The target was nitrogen regulatory protein P-II from Borreliaceae.

Target sequence: MTKFYNYRIEIVSNLSLELDVFECIEKIEQELGESIYYSKIGNVYGKGKKGEKHGNGVWPEENFILIIYTSNQSIVERLKDIVDDLNRSYPTEGINLFVLRNS

Starting nanobody, numbered sequentially along the chain: QVQLQESGGGLVQPGGSLRLSCAASGDTFSIYIRGWYRQSPGKQRELVATISSSGRTAHVYSVKGRFTISRENAKNAWYLQMNSLKPEDTGVYYCHARIYGSEGSWGQGTQVTVSS

In silico complex, binder last:
């Protein structure tokens, strides 16, 4: 069964923020009265700007990716706000949000 | 002002088990995520596991199925049950308390050595 959505959201985050992210998602679900469905990919490693700030460490940190399909723009906006807040609160951790919009 | 004290480290054979404890004192109501980190020789400190106030947990891939984080609210304590230990688990284990908007607090560490 083919499903169509306006947005694909990807949250790429250091594992140290995983619980913060899920608690924030649960809060958004409660506030909007809607479920936010996601797929999680664990054990993710990569290169990013914050990884370049490591001093003597050579091993990349473990990340995870959440993939969320939705047509609800409020979910997109609230997730963007949460990721911005986490970046302000924990500037040395790594969390990024990517939004692909269906044209 | 949160102070943390680890205990339960030691020397153990491969395949063995250890249980680490972290006792917190001070303003423990300000802690919202409790964690365990470890530092192996020549490496940076890395996350092992975390637990939220609601009981949700996260574990790094290399310890899933072997390590379990838990907490005991009445004692202001959290634990790391380490089973099926491997030599690569050797390191200093630190407990950590995350306090919103701050770097949080660290314990002083407890040595875990897995060796035959």
């Amino acid at each position: 069964m083919t499903k169509f959505y306006n947005y694909r959201i990807e949250i790429v985050s250091n594992l140290s923020l995983e619980l913060d992210v899920f608690e924030c998602i649960e809060k958004i679900e409660q506030e909007l009265g809607e479920s936010i469905y996601y797929s999680k990919i664990g054990n993710v490693y990569g290169k990013g700007k914050k990884g370049e700030k490591h001093g003597n460490g050579v091993w990349p940190e473990e990340n995870f990716i959440l993939i969320i399909y939705t047509s609800n723009q409020s979910i997109v906006e609230r997730l963007k706000d949460i990721v911005d807040d986490l970046n302000r609160s924990y500037p040395t951790e790594g969390i990024n949000l990517f939004v692909l919009r269906n044209s | 002002q949160v102070q943390l004290q680890e205990s339960g480290g030691g020397l153990v054979q491969p395949g063995g088990s250890l249980r680490l404890s972290c006792a917190a004192s001070g303003d423990t109501f300000s802690i919202y995520i409790r964690g365990w980190y470890r530092q192996s020789p020549g490496k940076q400190r890395e996350l092992v596991a975390t637990i939220s106030s609601s009981g949700r947990t996260a574990h790094v891939y290399s310890v899933k199925g072997r390590f379990t984080i838990s907490r005991e609210n009445a004692k202001n304590a959290w634990y790391l049950q380490m089973n099926s230990l491997k030599p690569e688990d050797t390191g200093v284990y630190y407990c950590h308390a995350r306090i919103y908007g701050s770097e949080g607090s660290w314990g002083q560490g407890t040595q875990v050595t897995v060796s035959s």

All structures and binding effects described here, however plausible, were computed rather than measured.

Trial 1 introduced I33F and A58N into the nanobody, and predicted affinity was far lower. I33 in CDR1 had rested against target L19 and D20, and A58 in CDR2 against L19. The variant could not be placed reliably on the target. A bulky ring and a polar amide may have suited the surface around L19 poorly, but their effects could not be separated. The starting design remained the parent.

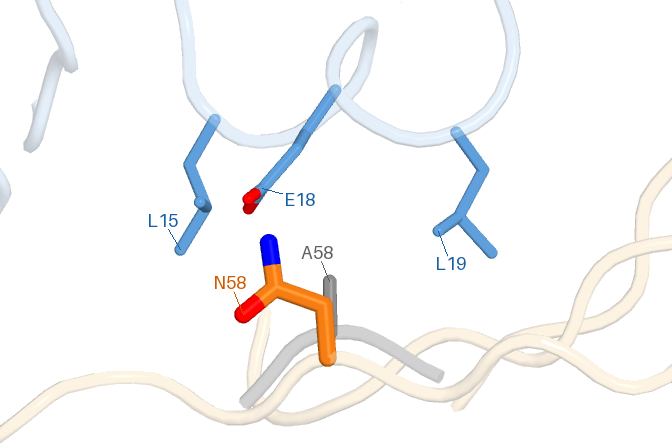
A58N laid onto the parent's pose near target L15, E18 and L19, with the old side chain gray, the new one orange and target residues blue. The close-ups each come from a single predicted structure, whose polar contacts are dashed; a bond that most other predictions lack is treated as absent in the text.

In trial 2, the CDR2 substitutions S52I and S54K scored below the parent and were discarded. S52 had formed a hydrogen bond with target E23, which S54 only grazed. The variant's binding mode was uncertain, although isoleucine, lacking a hydroxyl, could not have kept that bond.

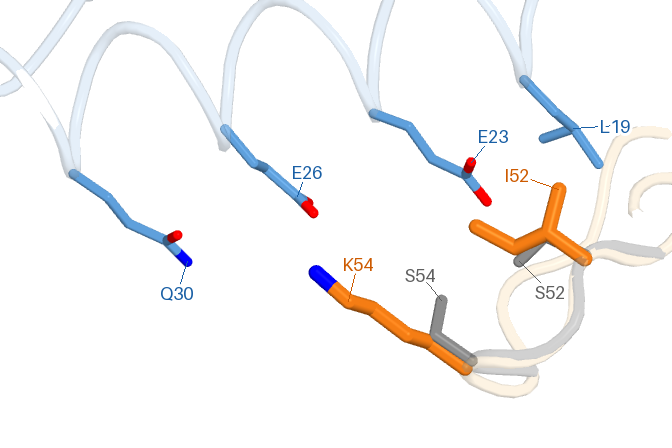
S52I and S54K laid onto the parent's pose near target L19, E23, E26 and Q30.

With Y32R and S102G, trial 3 gave higher predicted affinity and became the parent. Y32 in CDR1 had hydrogen-bonded to target D20 and Y90. Arginine kept a hydrogen bond to Y90 and formed salt bridges with both D20 and E23, its positive charge complementing this acidic helix. In CDR3, S102 had scarcely reached Y90 and glycine made no lasting contact, while binder I33 lost its packing against D20. The salt bridges were the likeliest source of the gain, though Y32R was not tested alone.

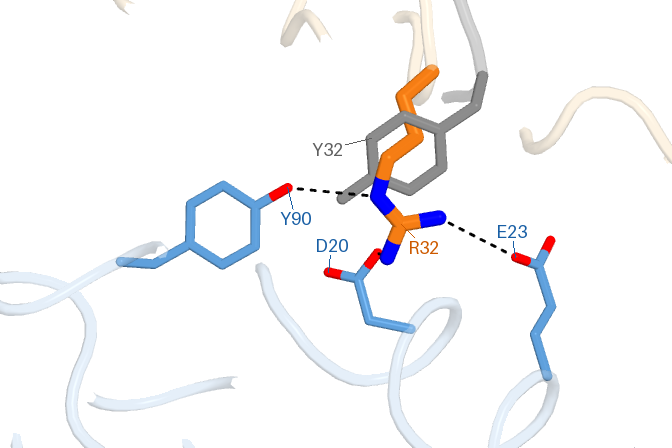
Y32R with target D20, E23 and Y90.

Trial 4 combined the reversion R32Y with R56L and was less likely to bind, by the model. Tyrosine hydrogen-bonded to target D20 and Y90 again, and binder I33 regained its contact with D20, but the salt bridges to D20 and E23 disappeared. In CDR2, leucine exchanged the salt bridge between R56 and target E26 for glancing contacts with L19 and E26. Removing two positive charges from an acidic interface probably explained the decline, and the parent was kept.

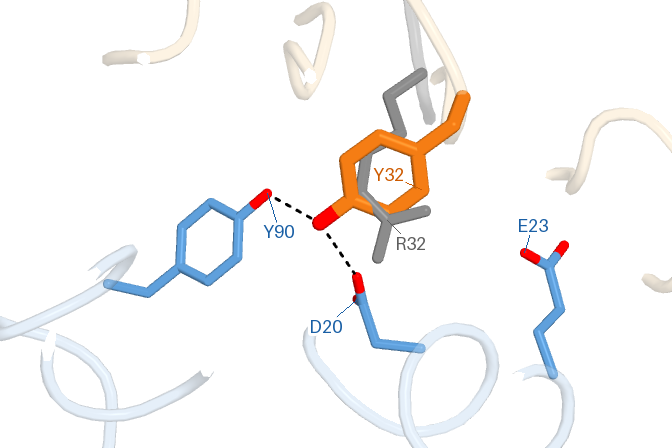
R32Y with target D20, E23 and Y90.

S52I and A58I, in trial 5, scored far below the parent and were not retained. In this parent, both S52 and A58 lay against target L19. Isoleucine can pack well with leucine, but two enlarged side chains may have crowded the same spot. No dependable pose emerged to confirm this.

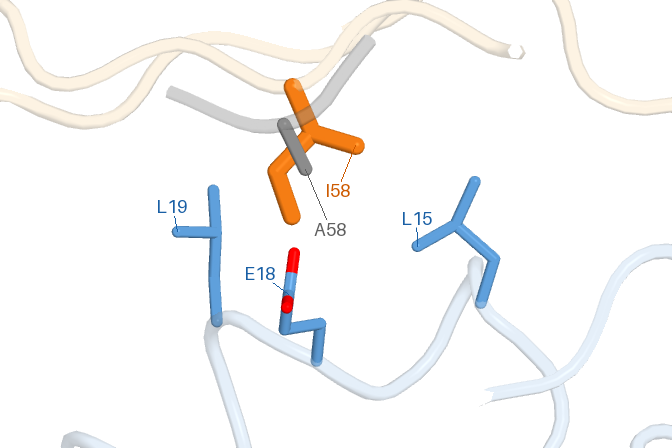
A58I with target L15, E18 and L19.

Predicted affinity was also much lower for S52L with R56Y in trial 6, leaving the parent unchanged. Leucine added bulk where S52 had met target L19, and tyrosine removed the charge that had paired R56 with target E26. Either could have contributed, and the variant's contacts could not be established.

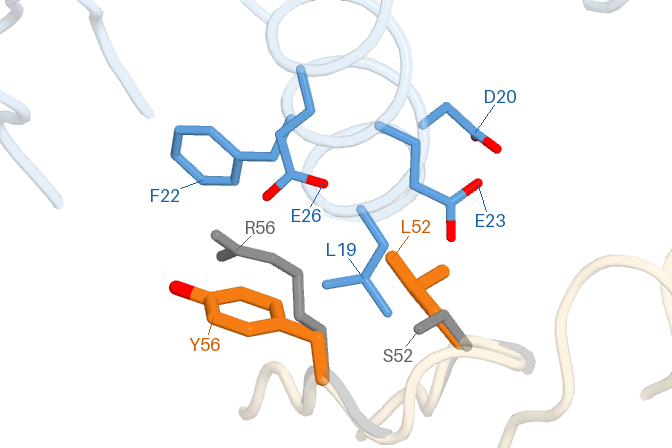
R56Y and S52L laid onto the parent's pose near target L19, D20, F22, E23 and E26.

Trial 7 paired I33K with S52T, which the model judged far less likely to bind, and both were dropped. The original residues had each packed against target L19, whereas the variant had no well-defined position. Despite the nearby acids, lysine may have been a poor replacement for a hydrophobic contact, and even threonine's extra methyl group could not be ruled out as a cause.

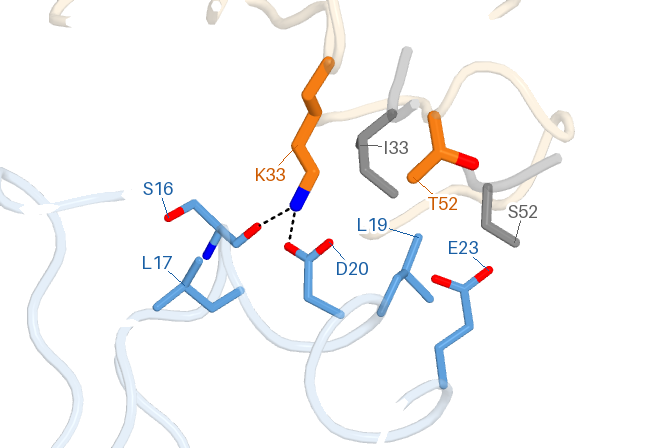
I33K and S52T with target S16, L17, L19, D20 and E23.

In trial 8, S52I with A58G scored well below the parent, which was kept. Both substitutions altered contacts with target L19, one adding a branched side chain and the other removing alanine's methyl group. The complex was not modelled with confidence, so shrinking position 58 evidently did not compensate for isoleucine at 52.

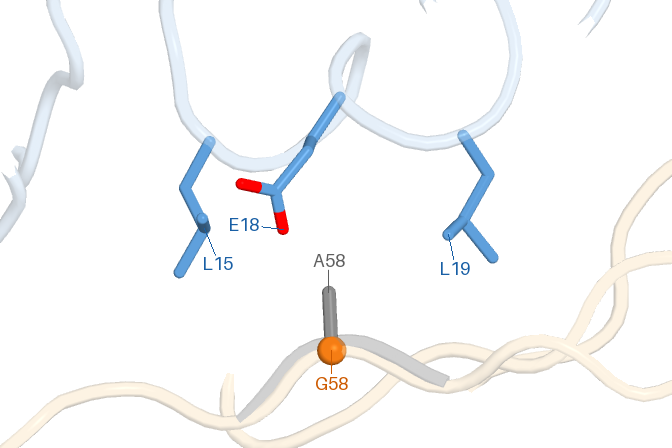
A58G laid onto the parent's pose near target L15, E18 and L19.

A58F and R98A gave far lower predicted affinity in trial 9 and were rejected. R98 in CDR3 had hydrogen-bonded to the backbone of target S16, formed a salt bridge with D20 and packed against Y90. Alanine could supply neither the reach nor the charge for these interactions, while phenylalanine put a large ring where A58 had met L19. With no reliable pose, the loss could not be apportioned.

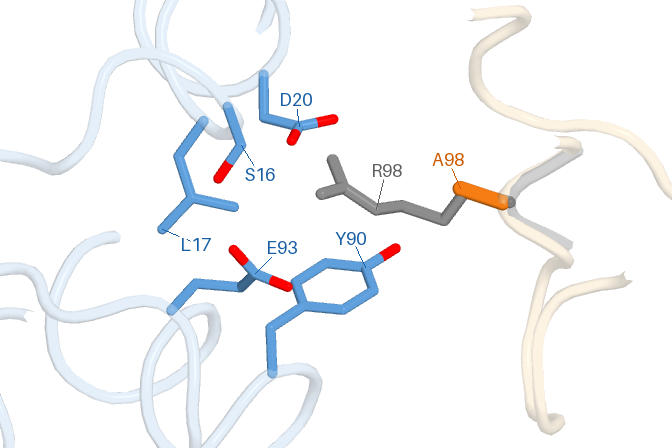
R98A laid onto the parent's pose near target S16, L17, D20, Y90 and E93.

Trial 10 made two CDR2 substitutions, T50I and S52W, and scored far below the parent, so neither was carried forward. T50 had only brushed target L19, while S52 had packed against it. The variant's placement was unresolved, but tryptophan plausibly needed much more room than serine had occupied.

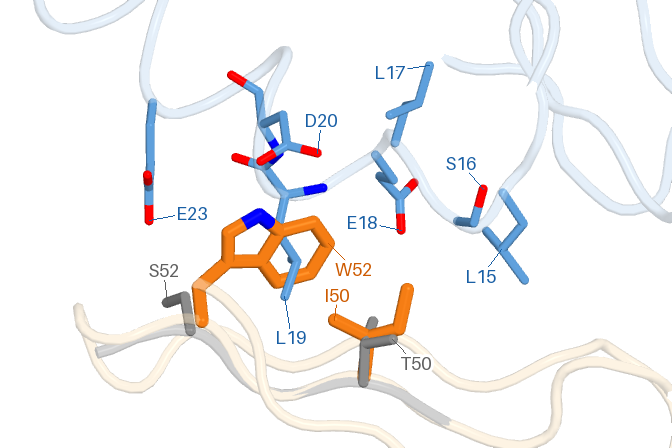
S52W and T50I laid onto the parent's pose near target L15 through D20 and E23.

By the model, R32N with R98Y was much less likely to bind in trial 11, and the parent stood. The two arginines had both paired with target D20 and contacted Y90, with R32 also reaching E23 and R98 the S16 backbone. No convincing complex was obtained. Asparagine and tyrosine can form hydrogen bonds, but neither could replace the positive charge facing D20.

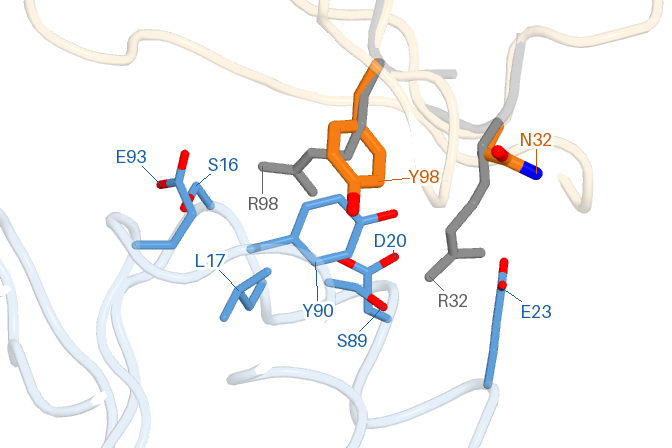
R98Y and R32N laid onto the parent's pose near target S16, L17, D20, E23, S89, Y90 and E93.

For R32Y with A58L, in trial 12, predicted affinity was far lower, and the pair was discarded. Tyrosine could not keep the salt bridges from R32 to target D20 and E23, and leucine enlarged the side chain facing L19. This variant lacked a trustworthy pose, whereas R32Y had retained one in trial 4, which suggested that A58L added to the loss.

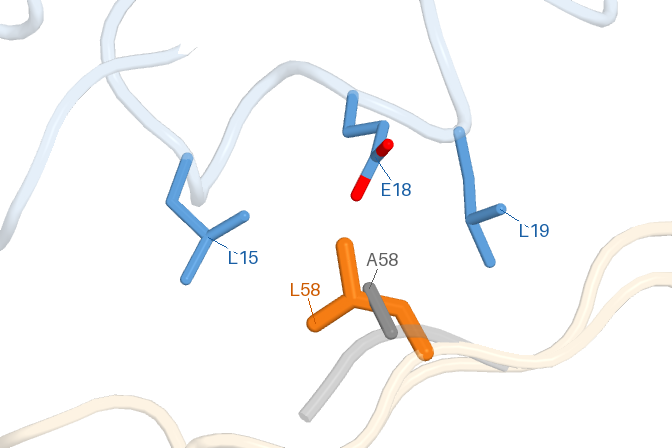
A58L with target L15, E18 and L19.

Trial 13 tested I51F and A58Y, which scored far below the parent and were set aside. I51 in CDR2 had made marginal contact with target L19, and A58 had packed against it. The two aromatic rings may have obstructed the interface or disturbed CDR2 itself, but the modelled complex was too uncertain to tell.

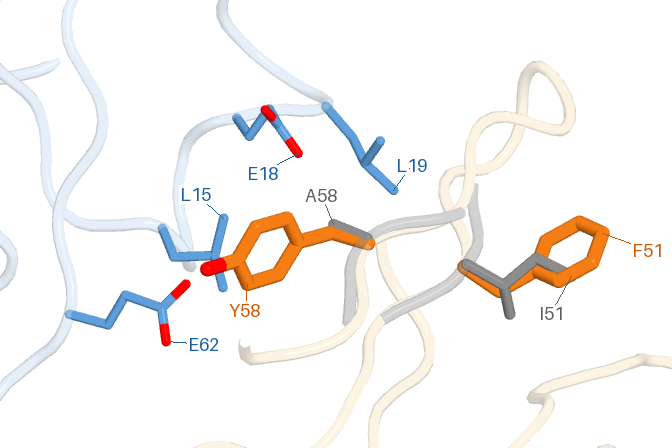
A58Y and I51F laid onto the parent's pose near target L15, E18, L19 and E62.

In trial 14, S52D and S54K gave higher predicted affinity, and the variant became the parent. S54 had made no persistent contact, whereas lysine reached target E26 and formed a salt bridge. Aspartate packed against L19 as serine had, while binder A58 lost its contact with L19. The added bridge was a plausible benefit, but the contacts did not explain why an acid was tolerated near this acidic helix. S54K had accompanied a loss in trial 2, with S52I and an earlier parent, so any benefit apparently depended on context.

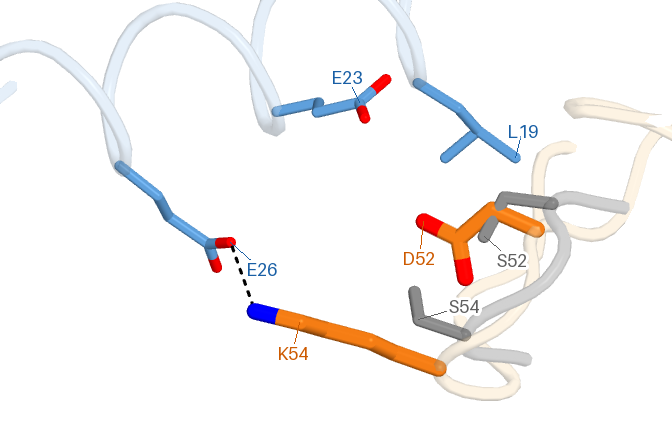
S52D and S54K with target L19, E23 and E26.

With A58V and G104Q, trial 15 was more likely to bind, by the model, and both substitutions were carried forward. A58 now touched only target L15, whereas valine packed against L15, E18 and L19. In CDR3, glutamine packed against Y90, where glycine had made no stable contact. Both could have contributed. Valine appeared to fill the available space without crowding it, although the larger residues at 58 had been tried in other parents and with other substitutions.

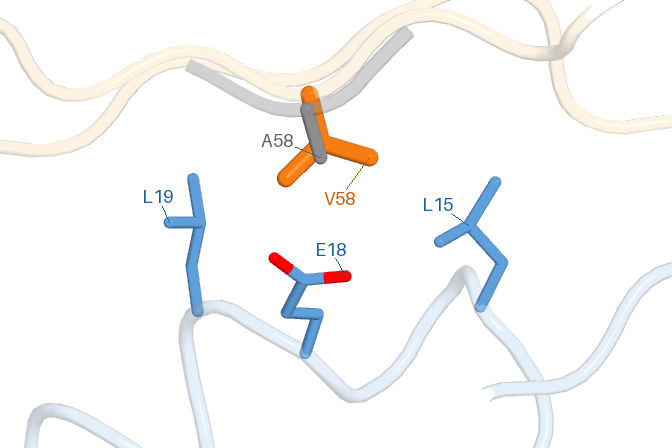
A58V with target L15, E18 and L19.

D52L with R98N, in trial 16, scored far below the parent and was not adopted. D52 had lain against target L19. R98 had bonded to the S16 backbone, packed against D20 and Y90, and formed salt bridges with D20 and E93. The variant had no reliable pose. Short, neutral asparagine was unlikely to sustain that network, and leucine at 52 had already accompanied a large loss.

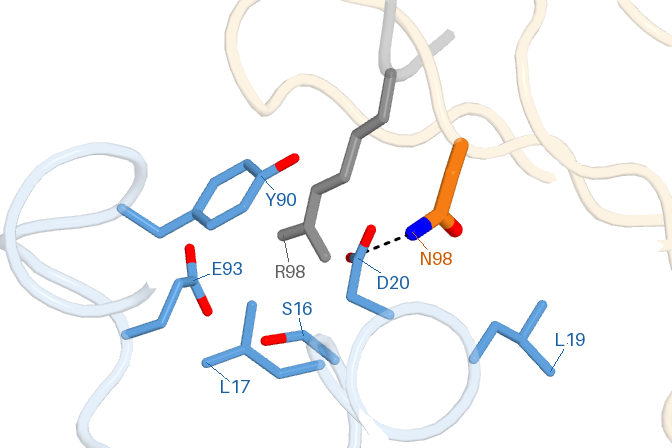
R98N laid onto the parent's pose near target S16, L17, L19, D20, Y90 and E93.

Trial 17 combined R32Y with Q104I, and predicted affinity was lower, so the parent was retained. Isoleucine packed against target Y90 as glutamine had. Tyrosine packed against D20 and hydrogen-bonded to D20 and Y90, but the salt bridges from position 32 to D20 and E23 were lost, as was that from binder R98 to E93. As in trial 4, weaker charge pairing was the probable explanation.

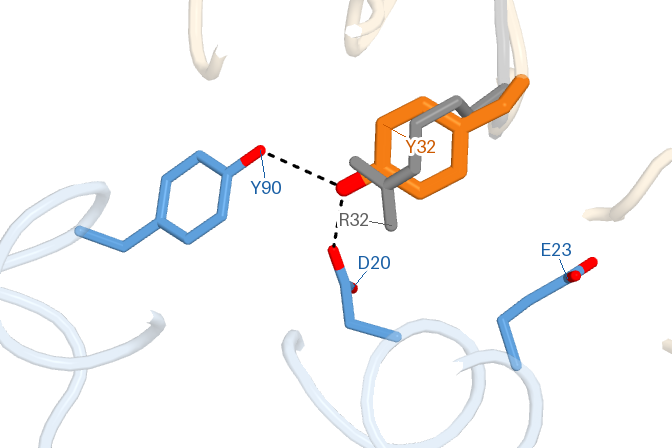
R32Y with target D20, E23 and Y90.

The best design was that of trial 15, which carried Y32R, S52D, S54K, A58V, S102G and G104Q. Its predicted affinity was far higher than that of the starting nanobody, and its interface was modelled with confidence.

Final sequence: QVQLQESGGGLVQPGGSLRLSCAASGDTFSIRIRGWYRQSPGKQRELVATIDSKGRTVHVYSVKGRFTISRENAKNAWYLQMNSLKPEDTGVYYCHARIYGGEQSWGQGTQVTVSS

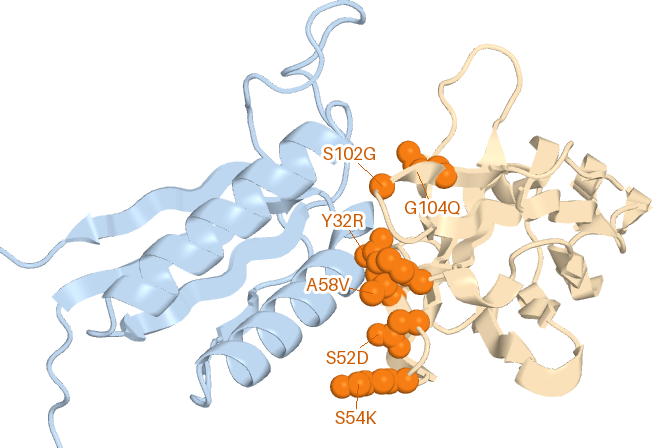
The final complex, with the target pale blue, the binder pale orange and the side chains that differ from the start as orange spheres.

Overall, the predictions favored long, positively charged side chains facing the target's acids: binder R32 at D20 and E23, R98 at D20 and E93, and K54 and R56 at E26. Both R32 and R98 also engaged target Y90, where binder Q104 added packing. Around target L15 and L19, they favored a close fit, with aliphatic I33 and V58 and a compact aspartate at 52. Two framework residues were never varied: L47 packed against target L15 and S16, and Y61 packed against N43 and made a backbone hydrogen bond with E62.

Because substitutions were always paired, the patterns to avoid were inferred rather than isolated. Every variant that removed arginine from 32, 56 or 98 scored below its parent, as did those with phenylalanine or lysine at 33, a branched or aromatic residue at 52, or glycine, asparagine or anything larger than valine at 58. The model favored charge complementarity along the acidic helix, with little added bulk beside L19.